# Tuning a minibinder against the flagellar protein FlgN

The starting design is an 80-residue minibinder with four helices, set against the flagellar protein FlgN from Actinomycetes.

Target: MSMENLSAILWRERNLLESLLYRLEVEQLVLASGKTRWLLQAANDVEQVVITIRQTELLRAVASDEVAASVGLEHNTSLRALAEAVEDPWRTIFLEHRDAFAAVTRDIAALSATNRELITSGYRAAREAMMALEADGVDGYTPDGSKVSAPQRSAIVDRSL

Starting design: DEELEEIREELIEELSEEFSGMSDDPEELKRLLSKQLSDEEFLIRFKLYRVQEKVDPITSEEGLSVYRDFLDEPIEPIER

Predicted starting complex, target first:
Amino acid sequence: MSMENLSAILWRERNLLESLLYRLEVEQLVLASGKTRWLLQAANDVEQVVITIRQTELLRAVASDEVAASVGLEHNTSLRALAEAVEDPWRTIFLEHRDAFAAVTRDIAALSATNRELITSGYRAAREAMMALEADGVDGYTPDGSKVSAPQRSAIVDRSL
Amino acid sequence: DEELEEIREELIEELSEEFSGMSDDPEELKRLLSKQLSDEEFLIRFKLYRVQEKVDPITSEEGLSVYRDFLDEPIEPIER
Repeated sequence: MSMENLSAILWRERNLLESLLYRLEVEQLVLASGKTRWLLQAANDVEQVVITIRQTELLRAVASDEVAASVGLEHNTSLRALAEAVEDPWRTIFLEHRDAFAAVTRDIAALSATNRELITSGYRAAREAMMALEADGVDGYTPDGSKVSAPQRSAIVDRSL
Repeated sequence: DEELEEIREELIEELSEEFSGMSDDPEELKRLLSKQLSDEEFLIRFKLYRVQEKVDPITSEEGLSVYRDFLDEPIEPIER
């Protein structure tokens, strides 16, 4: 039955989103700790659940359209609209799913934004440190900076893109 | 290990291209990058940023807005 199938997929996706939230929290704690040993593992754990969520989204889209068709609604009908078109207990079940999805995705947005800033900051610091070493070792500058203004030949590179 | 080495090689190529305008010696630039990315902490920081790019389609504001559309917005196809 299409209603039961959609609800089962929604439960699965809710569980995956809760797992994502947990893994993001672990990632945030590891980022804050400064321990690089666990950073890669924490990030890989987040990536793995995201991959599974993307696959589940495809299944949800198909199952949602099947429910919509069963009640004479268009493709891509929202979960709220589906709930309003069906009878209890499915109306209540779909509204509960909607509220749970809204809550967990809100929490994910907040935590992922924090982690993104920390990851980007660490990346920028590492990149700037690397750029300082490159300027030191790669310039090969002459004492007067005349002919080997290698960065000035970069105007040619800039042009040759 | 094998995964980290593959990541390092990928990053060296990308950064060499990105920073090519700052050096007129491409091989020396690649050598410097290879030396720096042998430092595991630098490699991990760059890898974390790459993973963030992979998860952004779900966890970013744009990615999560897809859930808001699914949950509340009726979607009417703009087709003939």

The binder's third helix runs along the target's helices, placing Phe46 and Tyr49 against target Tyr123 and forming salt bridges to target Glu47 and Arg116. Its fourth helix supplies Tyr67, Phe70 and Leu71, near target Leu17, Leu79 and Phe101.

All structures and binding outcomes here come from computation, not measurement. Mutations are always in the binder, and each mutant is built from and compared with the running best, initially the starting design.

## 1. What happens on changing leucine 48 to asparagine and glutamate 73 to aspartate?

Prediction: The mutant ranks about level, so the starting design stays. Asn48, though polar, keeps leucine's contact with target Leu39 and adds Ile119. In the loop, Asp73 turns a faint contact with target Ser78 into a hydrogen bond, with no overall gain.

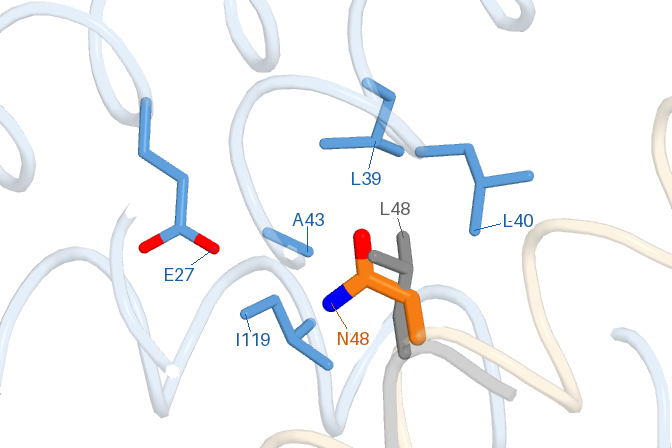
Leucine 48 to asparagine near target Leu39 and Ile119, with the old side chain gray, the new one orange and target residues blue. The close-ups each come from a single predicted structure, whose polar contacts are dashed; the text counts only contacts that most of the models share.

## 2. How about glutamate 41 to glutamine and lysine 54 to arginine?

Prediction: The modelled interaction hardly changes, and neither mutation is kept. Both sit in the third helix. Gln41 eases away from target Thr36, while Arg54 preserves the positive charge and the salt bridge to target Glu47.

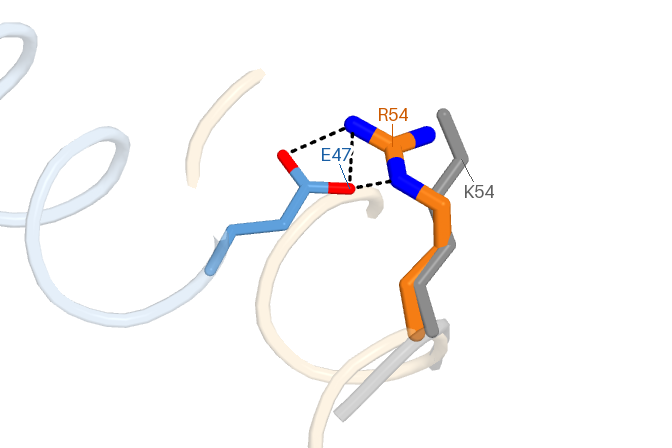
Lysine 54 to arginine beside target Glu47.

## 3. What comes of phenylalanine 70 to tyrosine, aspartate 72 to glutamate and isoleucine 75 to glutamine?

Prediction: The score calls it even, so nothing carries forward. Tyr70 gains a hydrogen bond to target Ser64 but loses Leu10. The longer Glu72 pairs with target Arg80 as well as Arg98, and Gln75 makes no lasting contact. Extra polar links do not guarantee a higher rank.

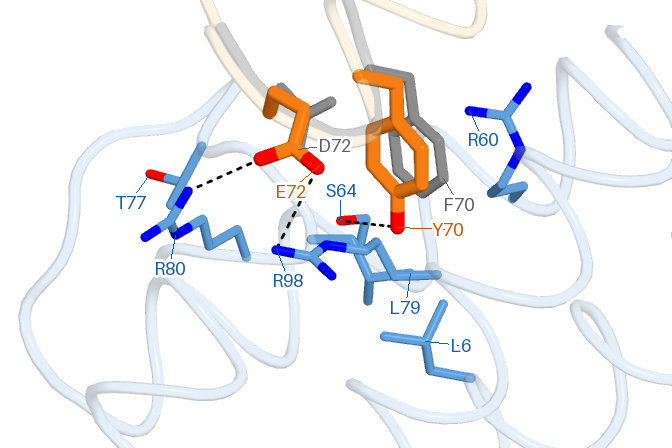
Phenylalanine 70 to tyrosine and aspartate 72 to glutamate, with target Ser64, Leu79, Arg80 and Arg98.

## 4. What about methionine 22 to phenylalanine, aspartate 72 to glutamate and glutamate 73 to valine?

Prediction: Binding is expected to stay similar, and the running best stands. Glu72 moves the salt bridge from target Arg98 to Arg80, while binder Leu71 loses its backbone bond to Arg80, suggesting an even trade. Phe22 and Val73 only graze the target.

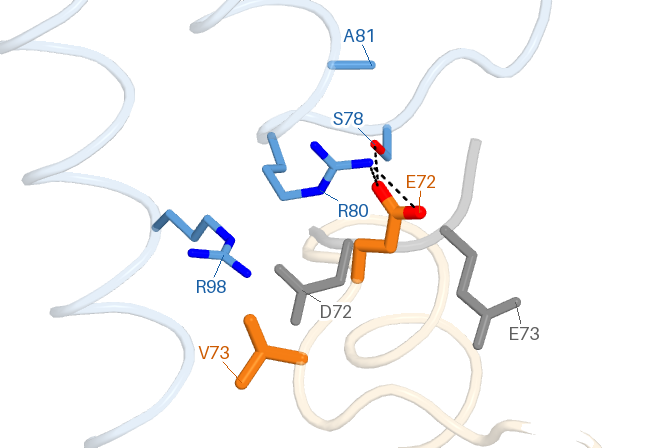
Aspartate 72 to glutamate and glutamate 73 to valine, near target Ser78, Arg80 and Arg98.

## 5. What follows from tyrosine 49 to phenylalanine, serine 60 to proline and tyrosine 67 to leucine?

Prediction: This mutant is expected to be a far weaker binder and is dropped. It cannot be placed reliably, so only the old contacts offer clues. Tyr49 lay against target Thr120 and Tyr123. Tyr67 hydrogen-bonded to target Glu13 and Glu57, which leucine cannot do, and covered Leu17 and Phe101. Proline might also strain the backbone, but no single cause is isolated.

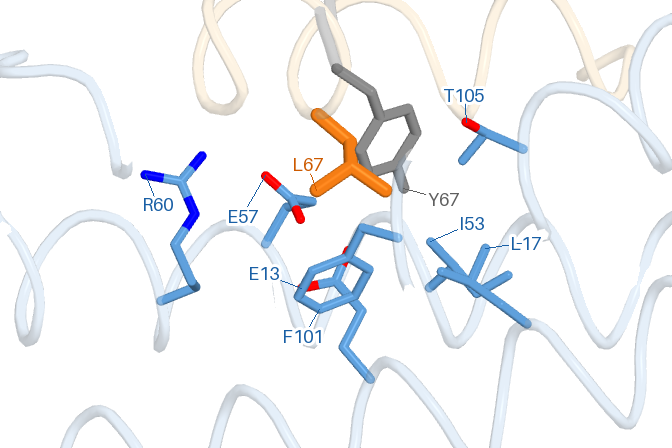
Tyrosine 67 to leucine among target Glu13, Leu17, Glu57 and Phe101.

## 6. What if we change phenylalanine 19 to leucine and arginine 45 to lysine?

Prediction: The rank barely moves, and both are set aside. Lys45 rests on target Gly122 and Ala126, as arginine did. In the first helix, Leu19 gives up the ring's contacts with target Arg127 and Met131, which seem dispensable here.

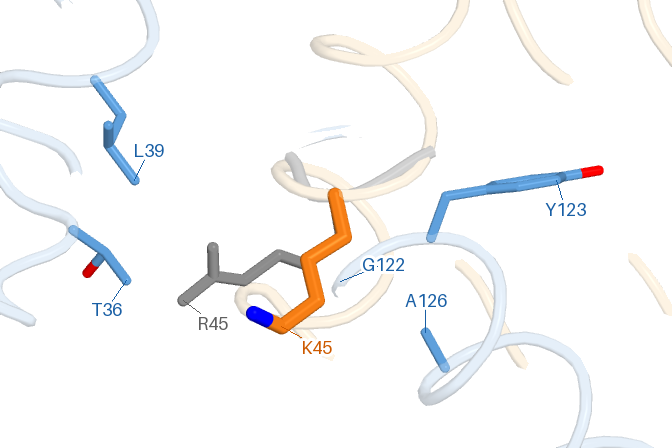
Arginine 45 to lysine near target Gly122 and Ala126.

## 7. Where do methionine 22 to leucine and tyrosine 49 to leucine lead?

Prediction: It is a tie by the score, leaving the starting design in place. Neither residue at position 22 holds a contact. Leu49 keeps target Tyr123 and swaps Thr120 for Ile119, so a hydrophobic side chain without a ring appears sufficient.

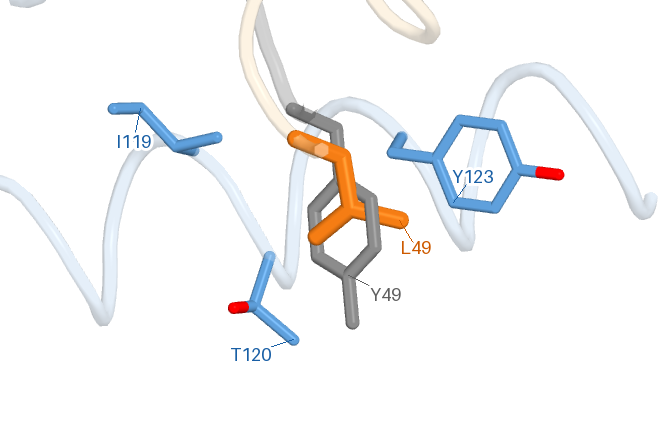
Tyrosine 49 to leucine with target Ile119, Thr120 and Tyr123.

## 8. How do methionine 22 to leucine, glutamine 36 to arginine and leucine 71 to tryptophan fare?

Prediction: The modelled interaction gets stronger, and this mutant becomes the running best. Leu71 touched target Arg98, Phe101 and Ala102. As the binder shifts, Trp71 keeps Arg98 and the backbone bond to Arg80 while spreading over target Leu79, Ala83, Phe94 and Leu95.

A broad ring suits that hydrophobic patch and is the likeliest contributor, since Leu22 makes no stable contact and Arg36 only brushes target Met130. Still, all three changed together.

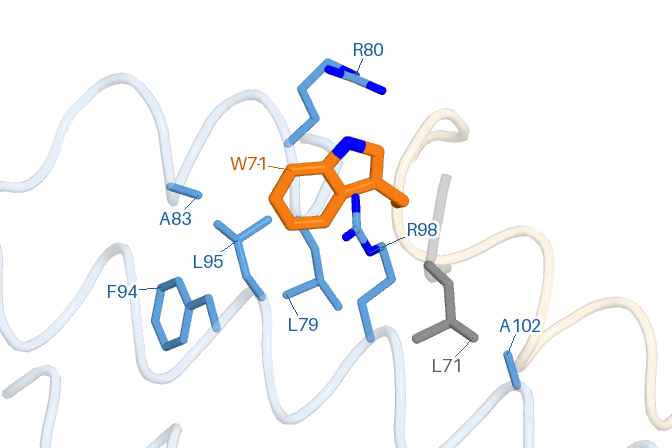
Leucine 71 to tryptophan among target Leu79, Ala83, Phe94, Leu95 and Arg98.

## 9. What do glutamate 41 to glutamine and tyrosine 49 to phenylalanine do?

Prediction: Modelled binding holds steady, and neither is adopted. Gln41 still meets target Thr36, and Phe49 keeps target Thr120 and Tyr123. The hydroxyl looks optional, which points suspicion for mutant 5 toward its other two mutations.

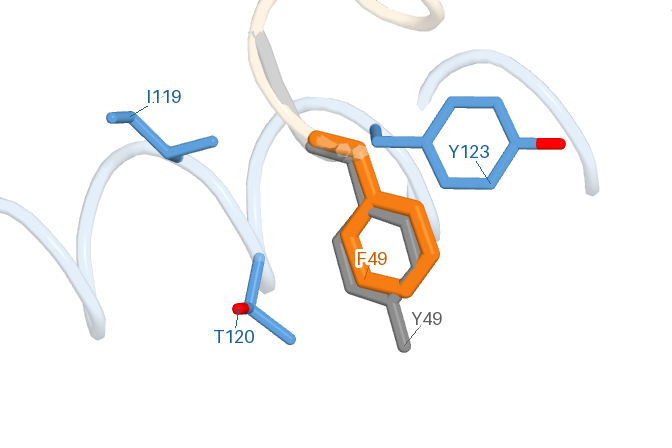
Tyrosine 49 to phenylalanine beside target Thr120 and Tyr123.

## 10. What about glutamate 18 to alanine, lysine 47 to glycine and phenylalanine 70 to asparagine?

Prediction: The set is predicted to weaken binding and is discarded. Asn70 retains the backbone bond to target Leu79 but loses the ring's packing against Arg60, Leu79 and Phe101, and the binder shifts. Gly47 nearly lets go of target Leu40 and may loosen the third helix. Either could be responsible, while position 18 has no firm contact before or after.

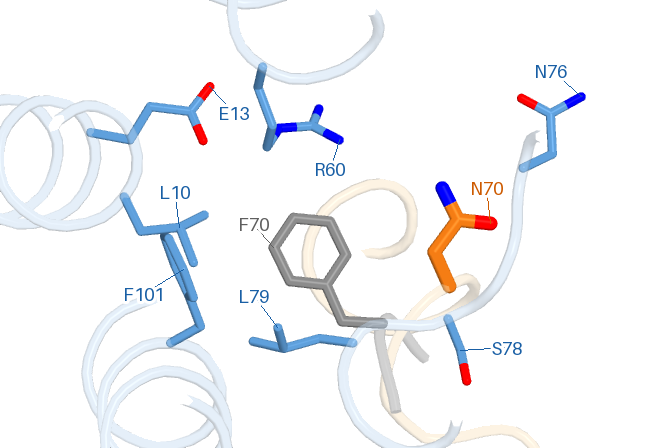
Phenylalanine 70 to asparagine near target Arg60, Ser78, Leu79 and Phe101.

## 11. What happens with leucine 48 to glycine, isoleucine 75 to proline and isoleucine 78 to glutamate?

Prediction: This mutant ranks far lower and goes no further. Leu48 sat among target Leu39, Leu40, Ala43 and Ile119, and glycine has no side chain to fill that space. In the loop, Pro75 loses isoleucine's packing and its backbone bonds to target Asn76 and Thr77, plausibly in part because proline lacks an amide hydrogen. Glu78 loses only light contacts. The binder shifts, and the blame may be shared.

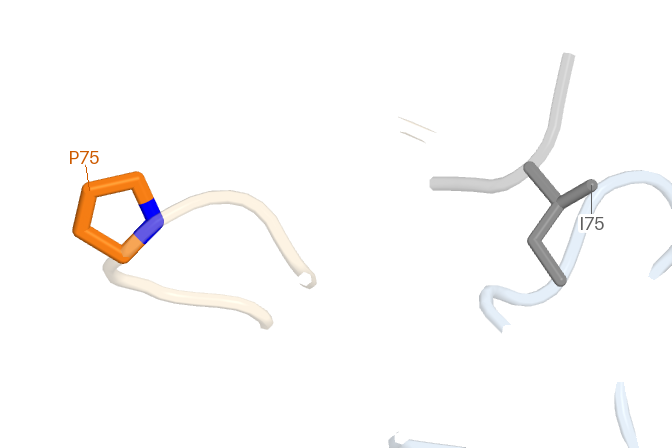
Isoleucine 75 to proline, with the old binder laid onto the new pose and no target residue close enough to draw.

## 12. How about arginine 36 to isoleucine, isoleucine 58 to phenylalanine and tyrosine 67 to phenylalanine?

Prediction: Expected binding is much the same, so the running best remains. Ile36 settles on target Met130, and Phe58 additionally reaches target Leu20. Phe67 loses the hydrogen bond to target Glu57 but keeps its packing, including Leu17 and Phe101, suggesting that the ring matters more than the hydroxyl.

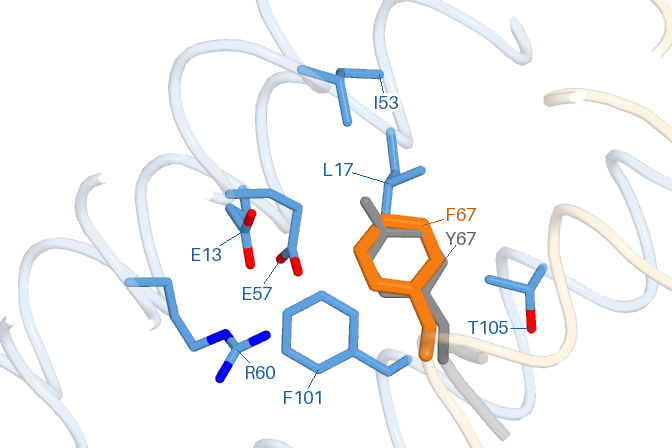
Tyrosine 67 to phenylalanine with target Leu17, Glu57, Phe101 and Thr105.

## 13. What comes of arginine 36 to phenylalanine, tryptophan 71 to tyrosine and glutamate 76 to methionine?

Prediction: The mutant is neither superior nor inferior by the score, and is not kept. The binder shifts, and Tyr71 trades tryptophan's broad patch for target Phe101 alone. Phe36 spreads over target Met130, Met131, Glu134, Val157 and Leu161, perhaps compensating. Met76 finds no regular partner.

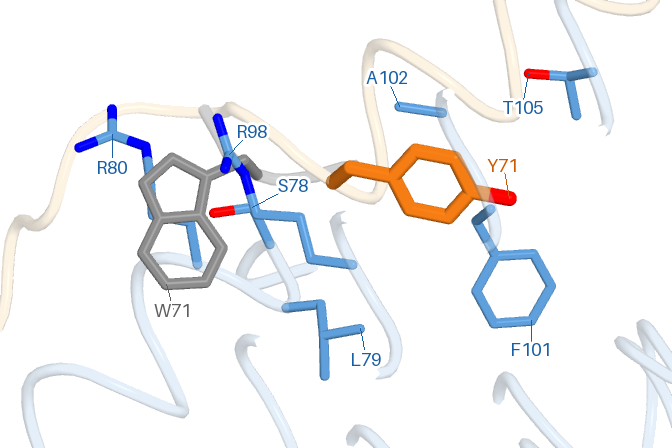
Tryptophan 71 to tyrosine near target Leu79, Arg98 and Phe101.

## 14. Where do phenylalanine 42 to leucine and isoleucine 58 to valine lead?

Prediction: The mutant is expected to be a stronger binder and takes over as the running best. Both third-helix residues touch less: Leu42 keeps target Ala126 but leaves Tyr123, Arg127 and Met130, and Val58 keeps only target Val50. Meanwhile binder Glu18 gains target Tyr123 and Arg127, and binder Phe19 gains Met130. Trimming may let the first helix settle closer, though the contacts do not fully explain the gain.

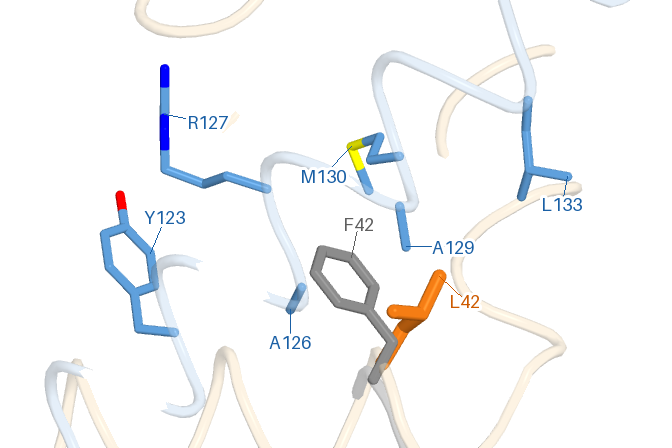
Phenylalanine 42 to leucine with target Tyr123, Ala126, Arg127 and Met130.

## 15. What if we change leucine 32 to isoleucine and tyrosine 67 to isoleucine?

Prediction: The modelled interaction gets weaker, so both are rejected. Position 32 has no sustained contact either way. Ile67 keeps target Leu17 and Phe101 but loses Glu57 and Thr105, and binder Glu18 loses its new partners. Since phenylalanine was tolerated at 67, the missing ring is a plausible cause.

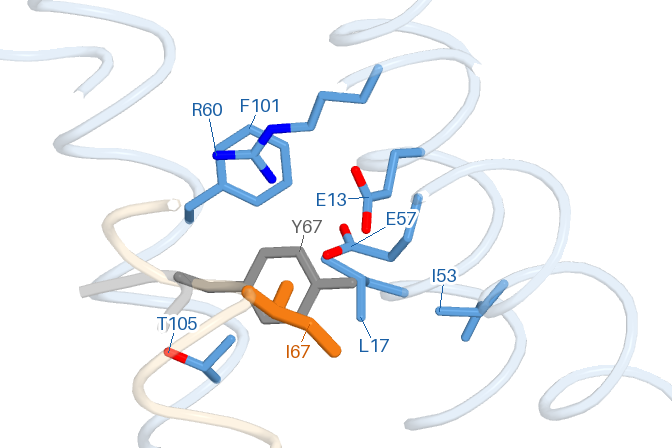
Tyrosine 67 to isoleucine among target Leu17, Glu57, Phe101 and Thr105.

## 16. How do leucine 32 to isoleucine, phenylalanine 46 to tyrosine and tryptophan 71 to leucine fare?

Prediction: The result is inferior by the score, and the running best stands. With the binder shifted, Leu71 returns to target Arg98, Phe101 and Ala102, abandoning most of tryptophan's patch. Tyr46 keeps target Tyr123 but loses Ala126, Arg127 and Met130, perhaps because its hydroxyl fits poorly. Either loss could matter, while Ile32 again holds no contact.

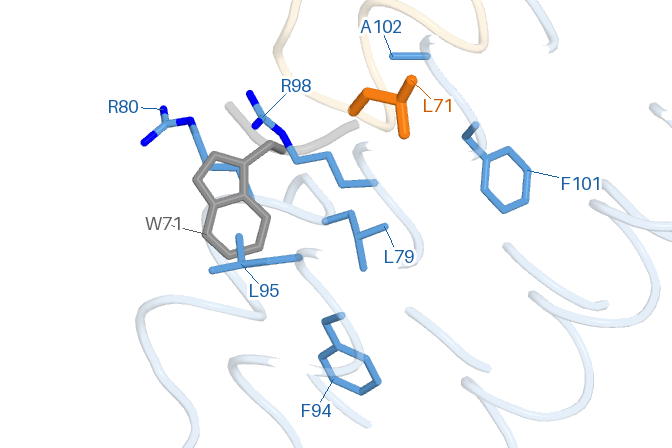
Tryptophan 71 to leucine with target Phe94, Leu95, Arg98 and Phe101.

## What FlgN wants from a binder

The overall best is mutant 14, which ranks higher than the start and has a confidently predicted interface. It carries Leu22, Arg36 and Trp71 from mutant 8, plus Leu42 and Val58.

Final design: DEELEEIREELIEELSEEFSGLSDDPEELKRLLSKRLSDEELLIRFKLYRVQEKVDPVTSEEGLSVYRDFWDEPIEPIER

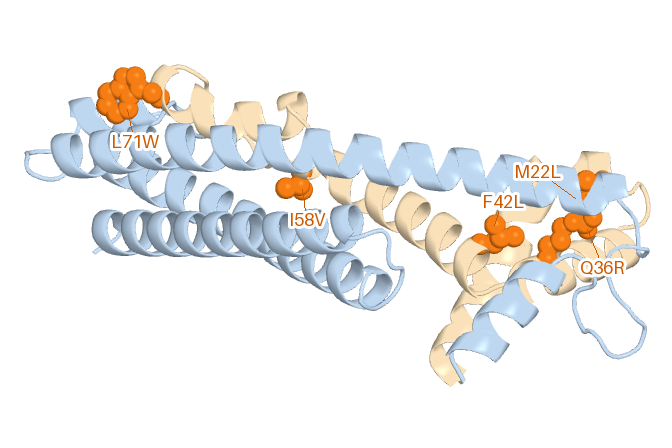
The whole final complex, with the target pale blue, the binder pale orange and side chains that differ from the start as orange spheres.

In the binder's fourth helix, the predictions favor aromatic rings: tyrosine or phenylalanine at 67 against target Leu17 and Phe101, a ring at 70 beside target Leu79, and tryptophan at 71 reaching target Phe94 and Leu95.

In the third helix, they favor Phe46 against target Tyr123 and Met130, a hydrophobic residue at 49, and the smaller pair Leu42 and Val58. Salt bridges from binder Lys54 and Asp56 to target Glu47 and Arg116 persist, though neither charge was ever removed.

The predictions argue against glycine at binder positions 47 and 48, proline at 60 and 75, losing the ring at 67 or 70, and pairing Tyr46 with Leu71. Each appeared alongside other mutations, so these cautions remain inferences.